# Side-chain swaps in a minibinder against CbpM

A leucine flanked by two glutamates sits at the end of a helix in CbpM, a chaperone modulatory protein from Gammaproteobacteria and the target of this 91-residue minibinder. All structures and outcomes here come from a structural model and are plausible predictions that no experiment has checked.

Target sequence: MVMSADITTIVIEEHQLSETEAWLSLNELCERCGLEPPLLIELVDIGLITPSVVASDQWRFRTTAVPALHQALRLRRELELDWQGVAVAMDLMAQLRELRQQVDSLQRQLGARQVPSDS

Starting binder: ERRERRLRAFRRLRAAFDAERAEILEAAAGSSEEGPIVDVLEQLEILLDYLFFRALPPDGNPEARREWRREHGPPPPEAVRRFLARRRRRA

Predicted starting complex, target first:
Amino acid sequence: MVMSADITTIVIEEHQLSETEAWLSLNELCERCGLEPPLLIELVDIGLITPSVVASDQWRFRTTAVPALHQALRLRRELELDWQGVAVAMDLMAQLRELRQQVDSLQRQLGARQVPSDS
Amino acid sequence: ERRERRLRAFRRLRAAFDAERAEILEAAAGSSEEGPIVDVLEQLEILLDYLFFRALPPDGNPEARREWRREHGPPPPEAVRRFLARRRRRA
């Protein structure tokens, strides 16, 4: 059963992925996401998904690519964006996630200073 | 209708962005990182507006949308060009 499919949940979901995953090949990622390899190659080419390229010239993907691709497919379907638009939306969400991590760090510092004392 | 569903999805995206933006700005207020964070959030808002503009053609026709953007749409903001250029980093 899938949790809420709204965009806010997707942003938080990427943060929840743990280190239990290993690297995925192109074919494994396609299987996990129900994609055909030519489409995934196109998504890499436009920069929607960025593989880790290692010495073997083989693309490897972190397992976080699975929820990212699910997010991309949903954005494509729900917003009827072309793949360029989906890439922009994904980049927007990635930057929000990064800022959210900075905010979490700042909130820990502010929480230490703003202890609910005399209240 | 499909257009109404898409419009609701965009409203949810904008609302989620606005909520995150407000929380981020509040937490960043007074820190040395506030300036850079504000700059990034402003760029992201422009991208979000561009996505809305790009996804909702005036006539519902992709080709009419392309021409409409050509005739009256502003050029993509520099922030959008920069993000798109990063995506084409395959040289």
């Amino acid at each position: 059963m899938v949790m809420s499919a709204d965009i806010t949940t997707i942003v938080i979901e990427e943060h929840q992925l743990s280190e239990t995953e290993a690297w995925l090949s192109l074919n494994e990622l396609c299987e996990r996401c129900g994609l055909e390899p030519p489409l995934l190659i196109e998504l890499v080419d436009i920069g929607l998904i960025t593989p880790s390229v290692v010495a073997s010239d083989q693309w490897r993907f972190r397992t976080t690519a699975v929820p990212a691709l699910h997010q991309a497919l949903r954005l494509r379907r729900e917003l009827e964006l072309d793949w360029q638009g989906v890439a922009v939306a994904m980049d927007l969400m990635a930057q929000l996630r990064e800022l959210r991590q900075q905010v979490d760090s700042l909130q820990r510092q502010l929480g230490a200073r703003q202890v609910p004392s005399d209240s | 209708e499909r257009r109404e569903r898409r419009l609701r999805a965009f409203r949810r995206l904008r609302a989620a962005f606005d909520a995150e933006r407000a929380e981020i700005l509040e937490a960043a207020a007074g820190s040395s990182e506030e300036g850079p964070i504000v700059d990034v959030l402003e760029q992201l808002e422009i991208l979000l507006d561009y996505l809305f503009f790009r996804a909702l053609p005036p006539d519902g026709n992709p080709e009419a949308r392309r021409e409409w953007r050509r005739e009256h749409g502003p050029p993509p903001p520099e922030a959008v060009r920069r993000f798109l250029a990063r995506r084409r980093r395959r040289a």

Each design is made from, and compared with, the best one so far, called the parent. Swaps always name binder positions.

## Design 1: R5T and A28K

Binder Arg5 and Ala28 lie in helix 1, with unknown contacts because the starting binder cannot be placed reliably on the target. With R5T and A28K in place, predicted binding falls. This design cannot be placed either, so contacts offer no explanation, and both swaps are dropped.

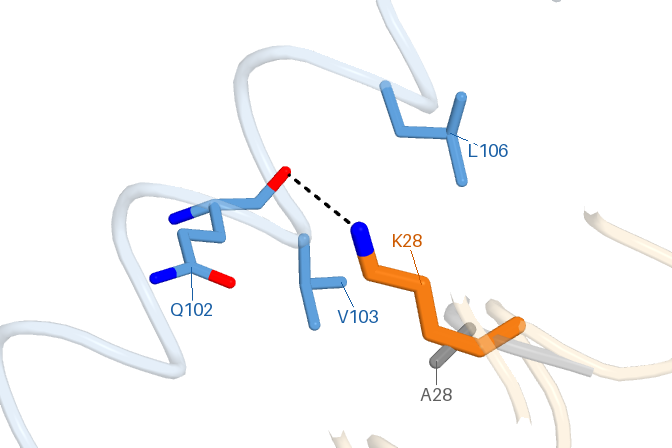
A28K near target Gln102, Val103 and Leu106, with the old side chain gray, the new one orange and target residues blue. Here and below, any dashes link polar atoms that lie close in one sampled model; only those that persist from model to model count as bonds in the text.

## Design 2: V40Q

Binder Val40, in helix 2, likewise has no assignable partner. The V40Q swap seems to help predicted binding, and this design becomes the parent. The binder now takes a defined position, with its Gln40 hydrogen-bonding to target Gln95 and resting against target Leu99. Glutamine's extra reach and amide group probably help fix the alignment of the two helices.

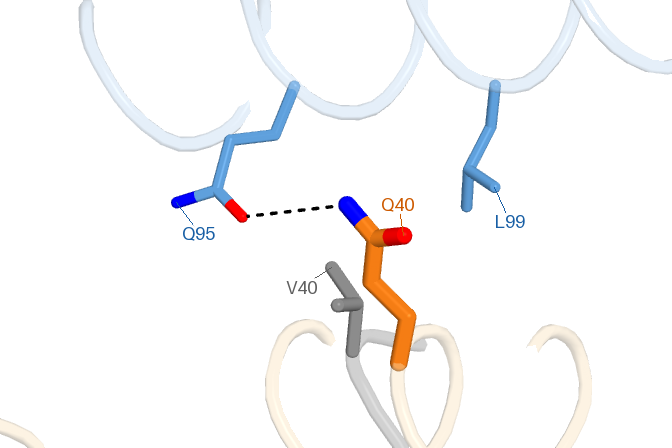
V40Q with target Gln95 and Leu99.

## Design 3: A91R

Ala91, the binder's last residue, makes no lasting contact with the target. When A91R is introduced into the parent, modelled binding holds steady. The arginine finds no partner either and is not kept.

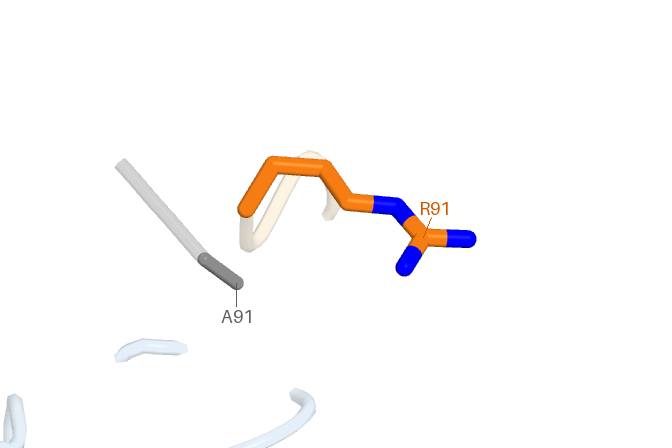
A91R, with the old binder overlaid on the new pose and no target residue near enough to draw.

## Design 4: F83L

Binder Phe83, in helix 4, lies against target Ala87, Val88 and Asp91. F83L leaves predicted binding as it is. The smaller leucine gives up those contacts, which suggests that the ring contributes little. The parent keeps phenylalanine.

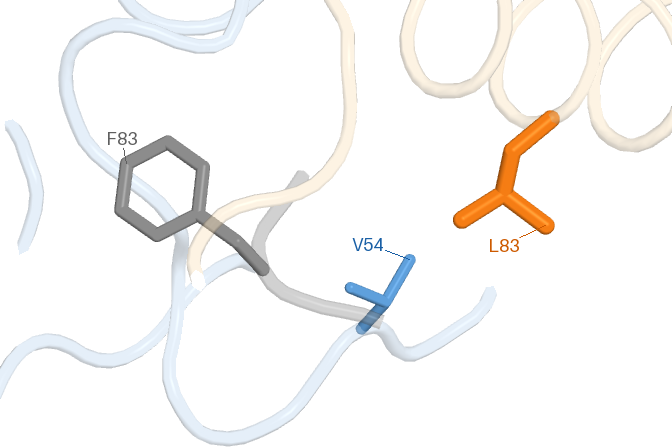
F83L with target Val54, the old binder overlaid on the new pose.

## Design 5: L84I and R87K

In binder helix 4, Leu84 has no regular partner, while Arg87 hydrogen-bonds to the backbone of target Gly47 and Leu48. With L84I and R87K, the binder is predicted to perform like the parent. The isoleucine stays unengaged and the lysine only grazes target Gln84, so those backbone bonds appear dispensable. Neither swap is kept.

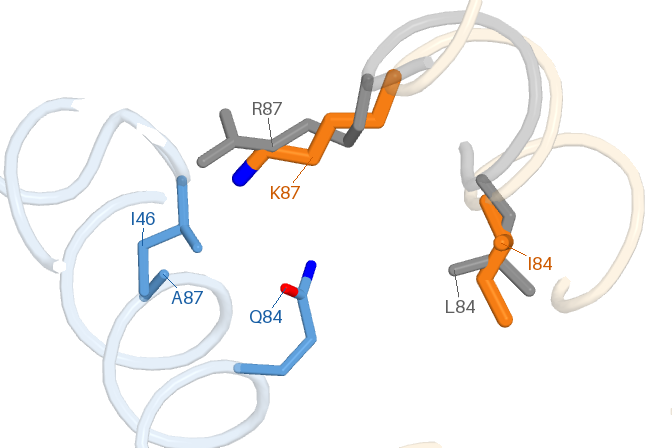
L84I and R87K with target Ile46, Gln84 and Ala87, the old binder overlaid on the new pose.

## Design 6: R6L and F10W

In binder helix 1, Arg6 touches target Leu79 and forms a salt bridge with target Glu80, while Phe10 rests on target Leu79 and Leu81. With R6L and F10W in place, predicted binding rises, and both carry forward.

The leucine keeps the arginine's packing without its salt bridge. The tryptophan covers both target leucines and adds a hydrogen bond to the Leu79 backbone, which phenylalanine, lacking a ring NH, cannot make. Elsewhere, binder Glu33 gains a hydrogen bond to target Gln102. The indole is a plausible source of the gain, but neither swap is tested alone.

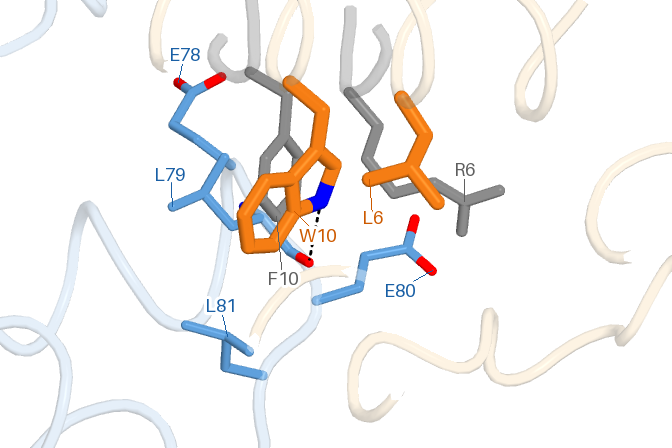
R6L and F10W with target Glu78, Leu79, Glu80 and Leu81, the old binder overlaid on the new pose.

## Design 7: A9E

Binder Ala9, in helix 1, brushes target Ile7, Glu78 and Leu79. The A9E swap seems to do nothing to computed binding and is set aside. The glutamate only skims target Leu79, and the bond from binder Glu33 to target Gln102 disappears at no evident cost.

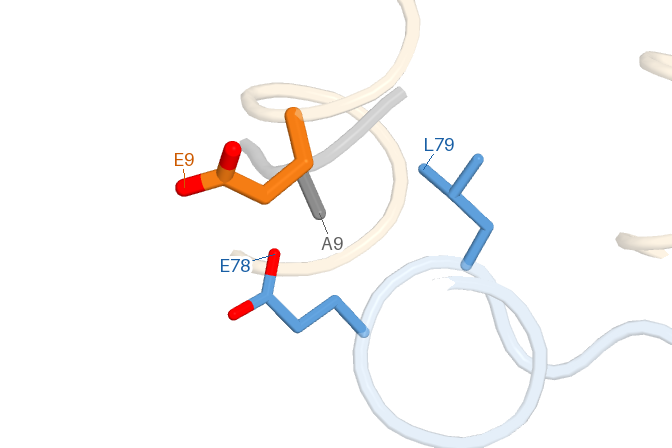
A9E with target Glu78 and Leu79.

## Design 8: R12F

Binder Arg12, in helix 1, forms a salt bridge with target Asp6. When R12F enters the parent, predicted binding declines, so arginine stays. The phenylalanine makes no stable contact, and the likely cost is a charge pair lost with no packing in return.

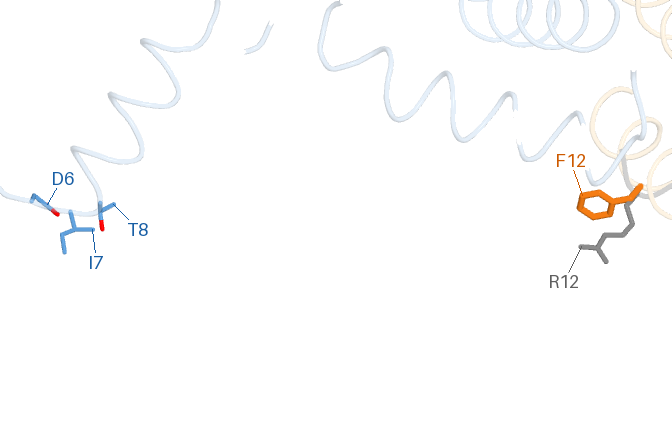
R12F with target Asp6, Ile7 and Thr8.

## Design 9: E20P and F83Y

Binder Glu20, in helix 1, lies on target Leu96 and pairs with target Arg100. Binder Phe83 now only grazes target Asp91 and Gln95. What E20P and F83Y do to predicted binding is weaken it sharply, and both are discarded.

The proline scarcely reaches the glutamate's partners, while the tyrosine meets target Val88 and hydrogen-bonds to target Asp91. Among other shifts, binder Arg87 loses its salt bridge to that aspartate. Proline is the likelier culprit, since it removes a charge pair and tends to break helices, but the two effects cannot be separated.

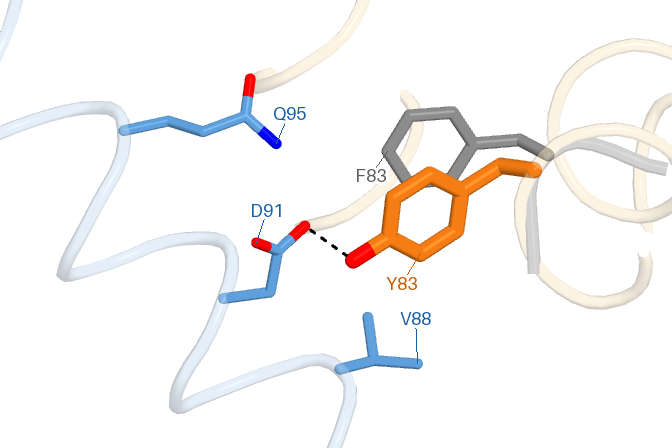
F83Y with target Val88, Asp91 and Gln95, the old binder overlaid on the new pose.

## Design 10: I37R

Binder Ile37, in helix 2, sits against target Leu99. With I37R, the binder is predicted to underperform the parent by a wide margin, and isoleucine stays. The arginine leaves that leucine to hydrogen-bond with target Gln102, while binder Glu33 and Gln40 lose their hydrogen bonds. A long, charged side chain probably makes a poor cover for this nonpolar spot and disturbs its neighbours.

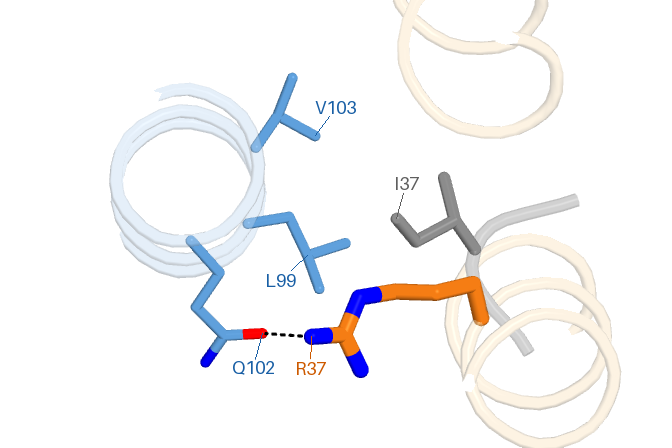
I37R with target Leu99, Gln102 and Val103.

## Design 11: L6I

Binder Leu6 contacts target Leu79 and Glu80. With L6I in place, modelled binding stays level. The isoleucine touches only the glutamate, so a similarly sized aliphatic group appears sufficient. The parent retains leucine.

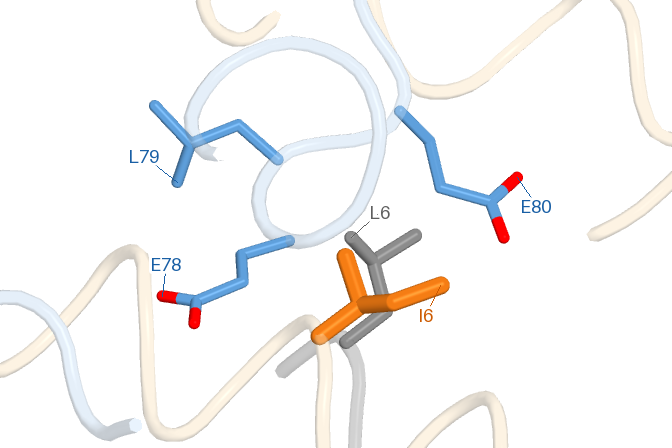
L6I with target Glu78, Leu79 and Glu80.

## Design 12: E33Q and L84D

Binder Glu33, in helix 2, hydrogen-bonds to target Gln102 and leans on target Leu106, while binder Leu84 now touches target Val88. The E33Q and L84D swaps seem to make no difference to predicted binding, and neither is kept. The glutamine keeps the packing but loses the hydrogen bond, the aspartate has no partner, and binder Arg87 loses its salt bridge to target Asp91. The lost contacts look peripheral.

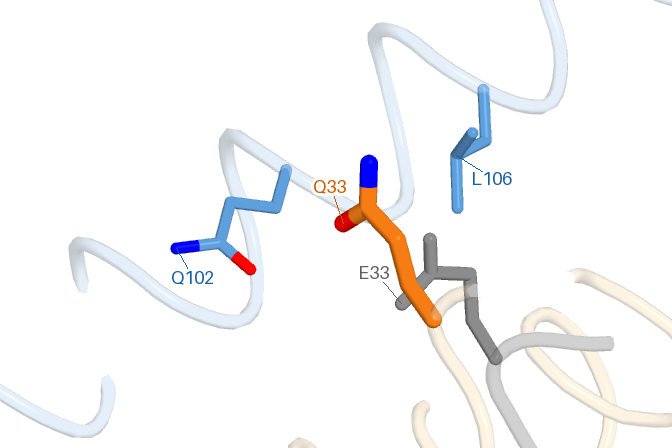
E33Q with target Gln102 and Leu106.

## Design 13: I24K

Binder Ile24, in helix 1, nestles against target Leu96 and Arg100. When I24K is introduced, predicted binding declines steeply, and the swap is rejected. The binder can no longer be placed reliably. Lysine presumably forces a positive charge into a nonpolar patch, next to a target arginine that repels it.

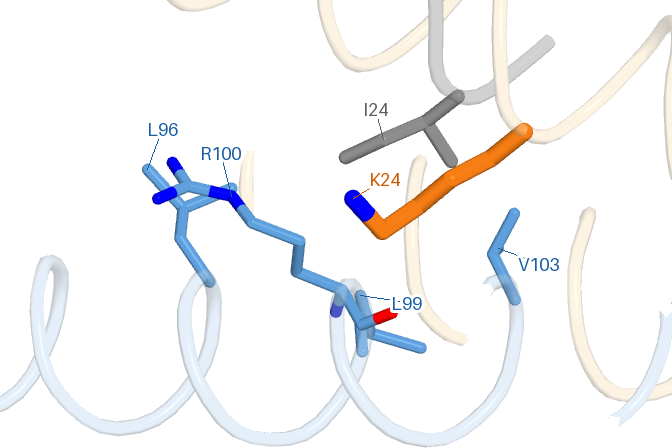
I24K with target Leu96, Leu99, Arg100 and Val103.

## Design 14: R87Y

Binder Arg87 now hydrogen-bonds to the backbone of target Ala87, touches target Val88 and pairs with target Asp91. R87Y leaves computed binding where it is and is not adopted. The tyrosine lies against the aspartate and hydrogen-bonds to it, so a positive charge seems optional here.

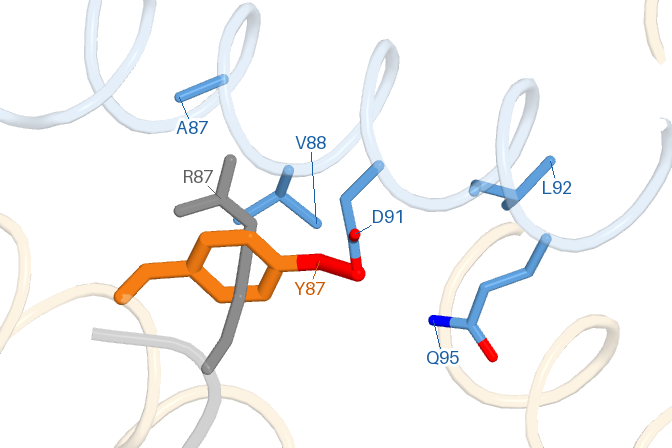
R87Y with target Ala87, Val88, Asp91, Leu92 and Gln95, the old binder overlaid on the new pose.

## Design 15: R88N

Binder Arg88, in helix 4, has no persistent target contact. With R88N, the binder is expected to perform like the parent, which stays unchanged. The asparagine is also unengaged, and a new contact between binder Val80 and target Val88 brings no apparent benefit.

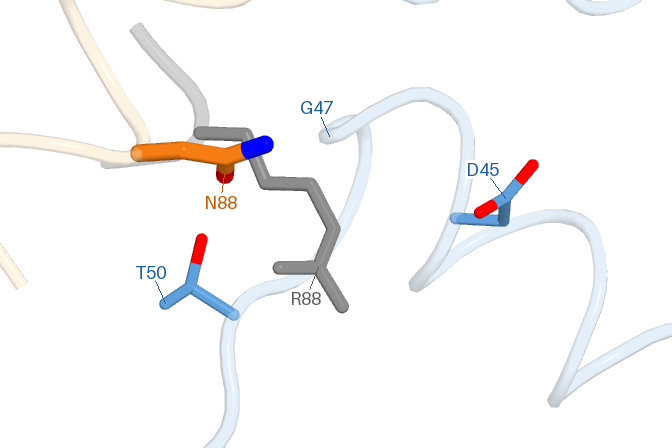
R88N with target Asp45, Gly47 and Thr50, the old binder overlaid on the new pose.

## Design 16: A27G

Binder Ala27, late in helix 1, rests on target Val103. With A27G in place, predicted binding rises, making this the parent. The glycine only brushes target Val103 and Gln107, while binder Ile24 gains contact with target Leu99 and binder Arg87 loses its salt bridge. Removing the methyl may let the helices settle closer. That remains uncertain, because the same Ile24 contact also appears in designs 9 and 10, which fare badly.

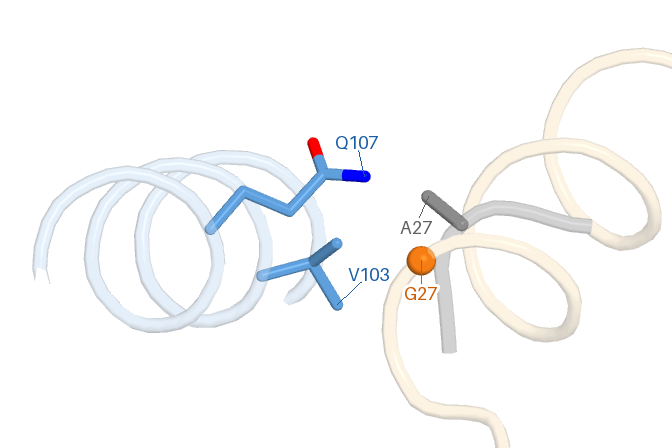
A27G with target Val103 and Gln107.

## Design 17: A9R and L56M

Binder Ala9 lightly touches target Glu78 and Leu79, while binder Leu56, in a loop, has no regular partner. The A9R and L56M swaps seem to help predicted binding, and both carry forward. The arginine lies along target Glu78 and hydrogen-bonds to its backbone, whereas the methionine stays unengaged. A long, positive hydrogen-bond donor plausibly suits this acidic stretch, where glutamate brought nothing, though a contribution from methionine cannot be excluded.

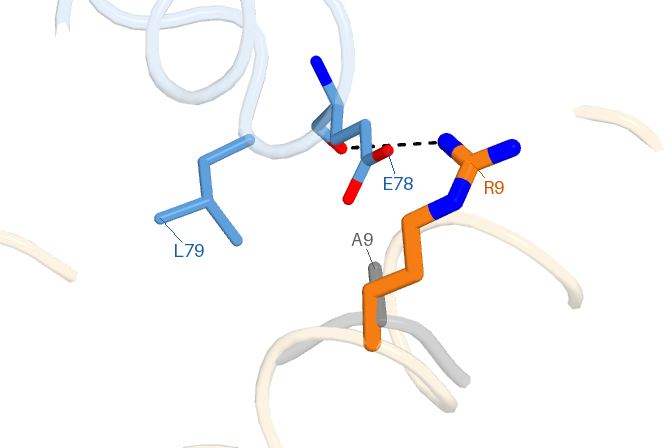
A9R with target Glu78 and Leu79.

## Design 18: R2K and L6Y

In binder helix 1, Arg2 forms a salt bridge with target Glu80, and Leu6 lies against target Leu79 and Glu80. When R2K and L6Y are introduced, predicted binding drops heavily, so the parent stands. The lysine loses the bridge, the tyrosine makes only glancing contact, and binder Trp10 loses both its backbone bond to target Leu79 and its packing against target Leu81. The bulky ring may dislodge the tryptophan, but the lost charge pair could matter too.

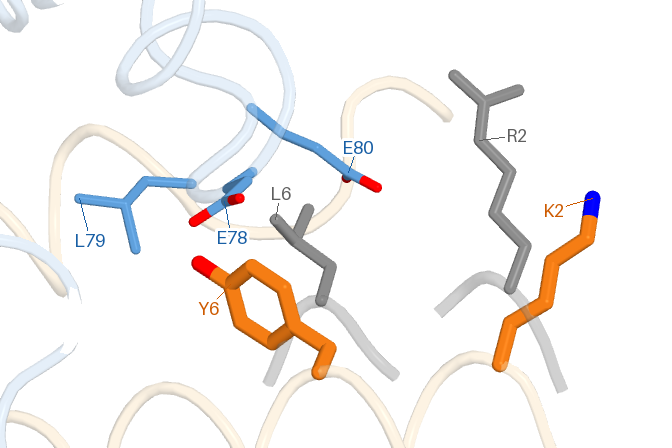
R2K and L6Y with target Glu78, Leu79 and Glu80.

## The binder with R6L, A9R, F10W, A27G, V40Q and L56M

Design 17 is the best overall, with a confidently modelled interface and far better predicted binding than the start.

Final binder: ERRERLLRRWRRLRAAFDAERAEILEGAAGSSEEGPIVDQLEQLEILLDYLFFRAMPPDGNPEARREWRREHGPPPPEAVRRFLARRRRRA

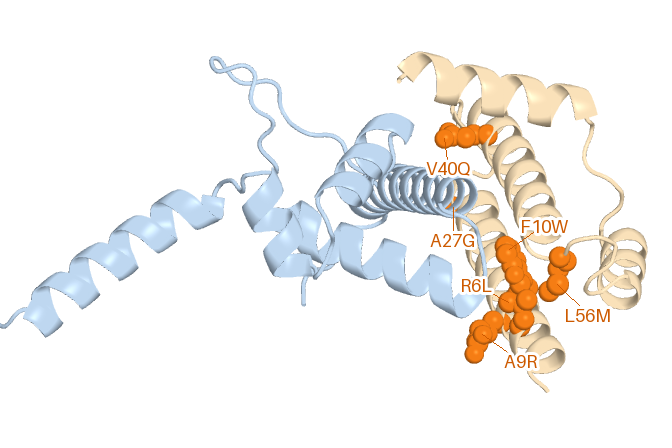
The final complex, with the target pale blue, the binder pale orange and side chains that differ from the start as orange spheres.

## What CbpM wants from a binder

Along the target helix from Val88 to Val103, the predictions favor nonpolar side chains, especially at binder positions 24 and 37. Binder Phe17, Leu41, Leu44, Leu47, Leu48 and Leu51 complete this face, though none is varied. At its edges, binder Gln40 bonds to target Gln95, binder Glu20 pairs with target Arg100, and glycine is preferred to alanine at binder position 27.

Around target Leu79, the favored binder has leucine or isoleucine at 6, tryptophan at 10, and arginines at 2, 9 and 54, which meet target Glu80, Glu78 and Asp82 respectively. Much of this rests on paired swaps, and position 54 is untested. Binder Arg12 is also worth keeping, although its salt bridge is absent from the final interface.

Swaps confined to helix 4 change little. The predictions argue against positive charges at binder positions 24 and 37 and, less cleanly, against proline at 20 or the pairing of lysine at 2 with tyrosine at 6.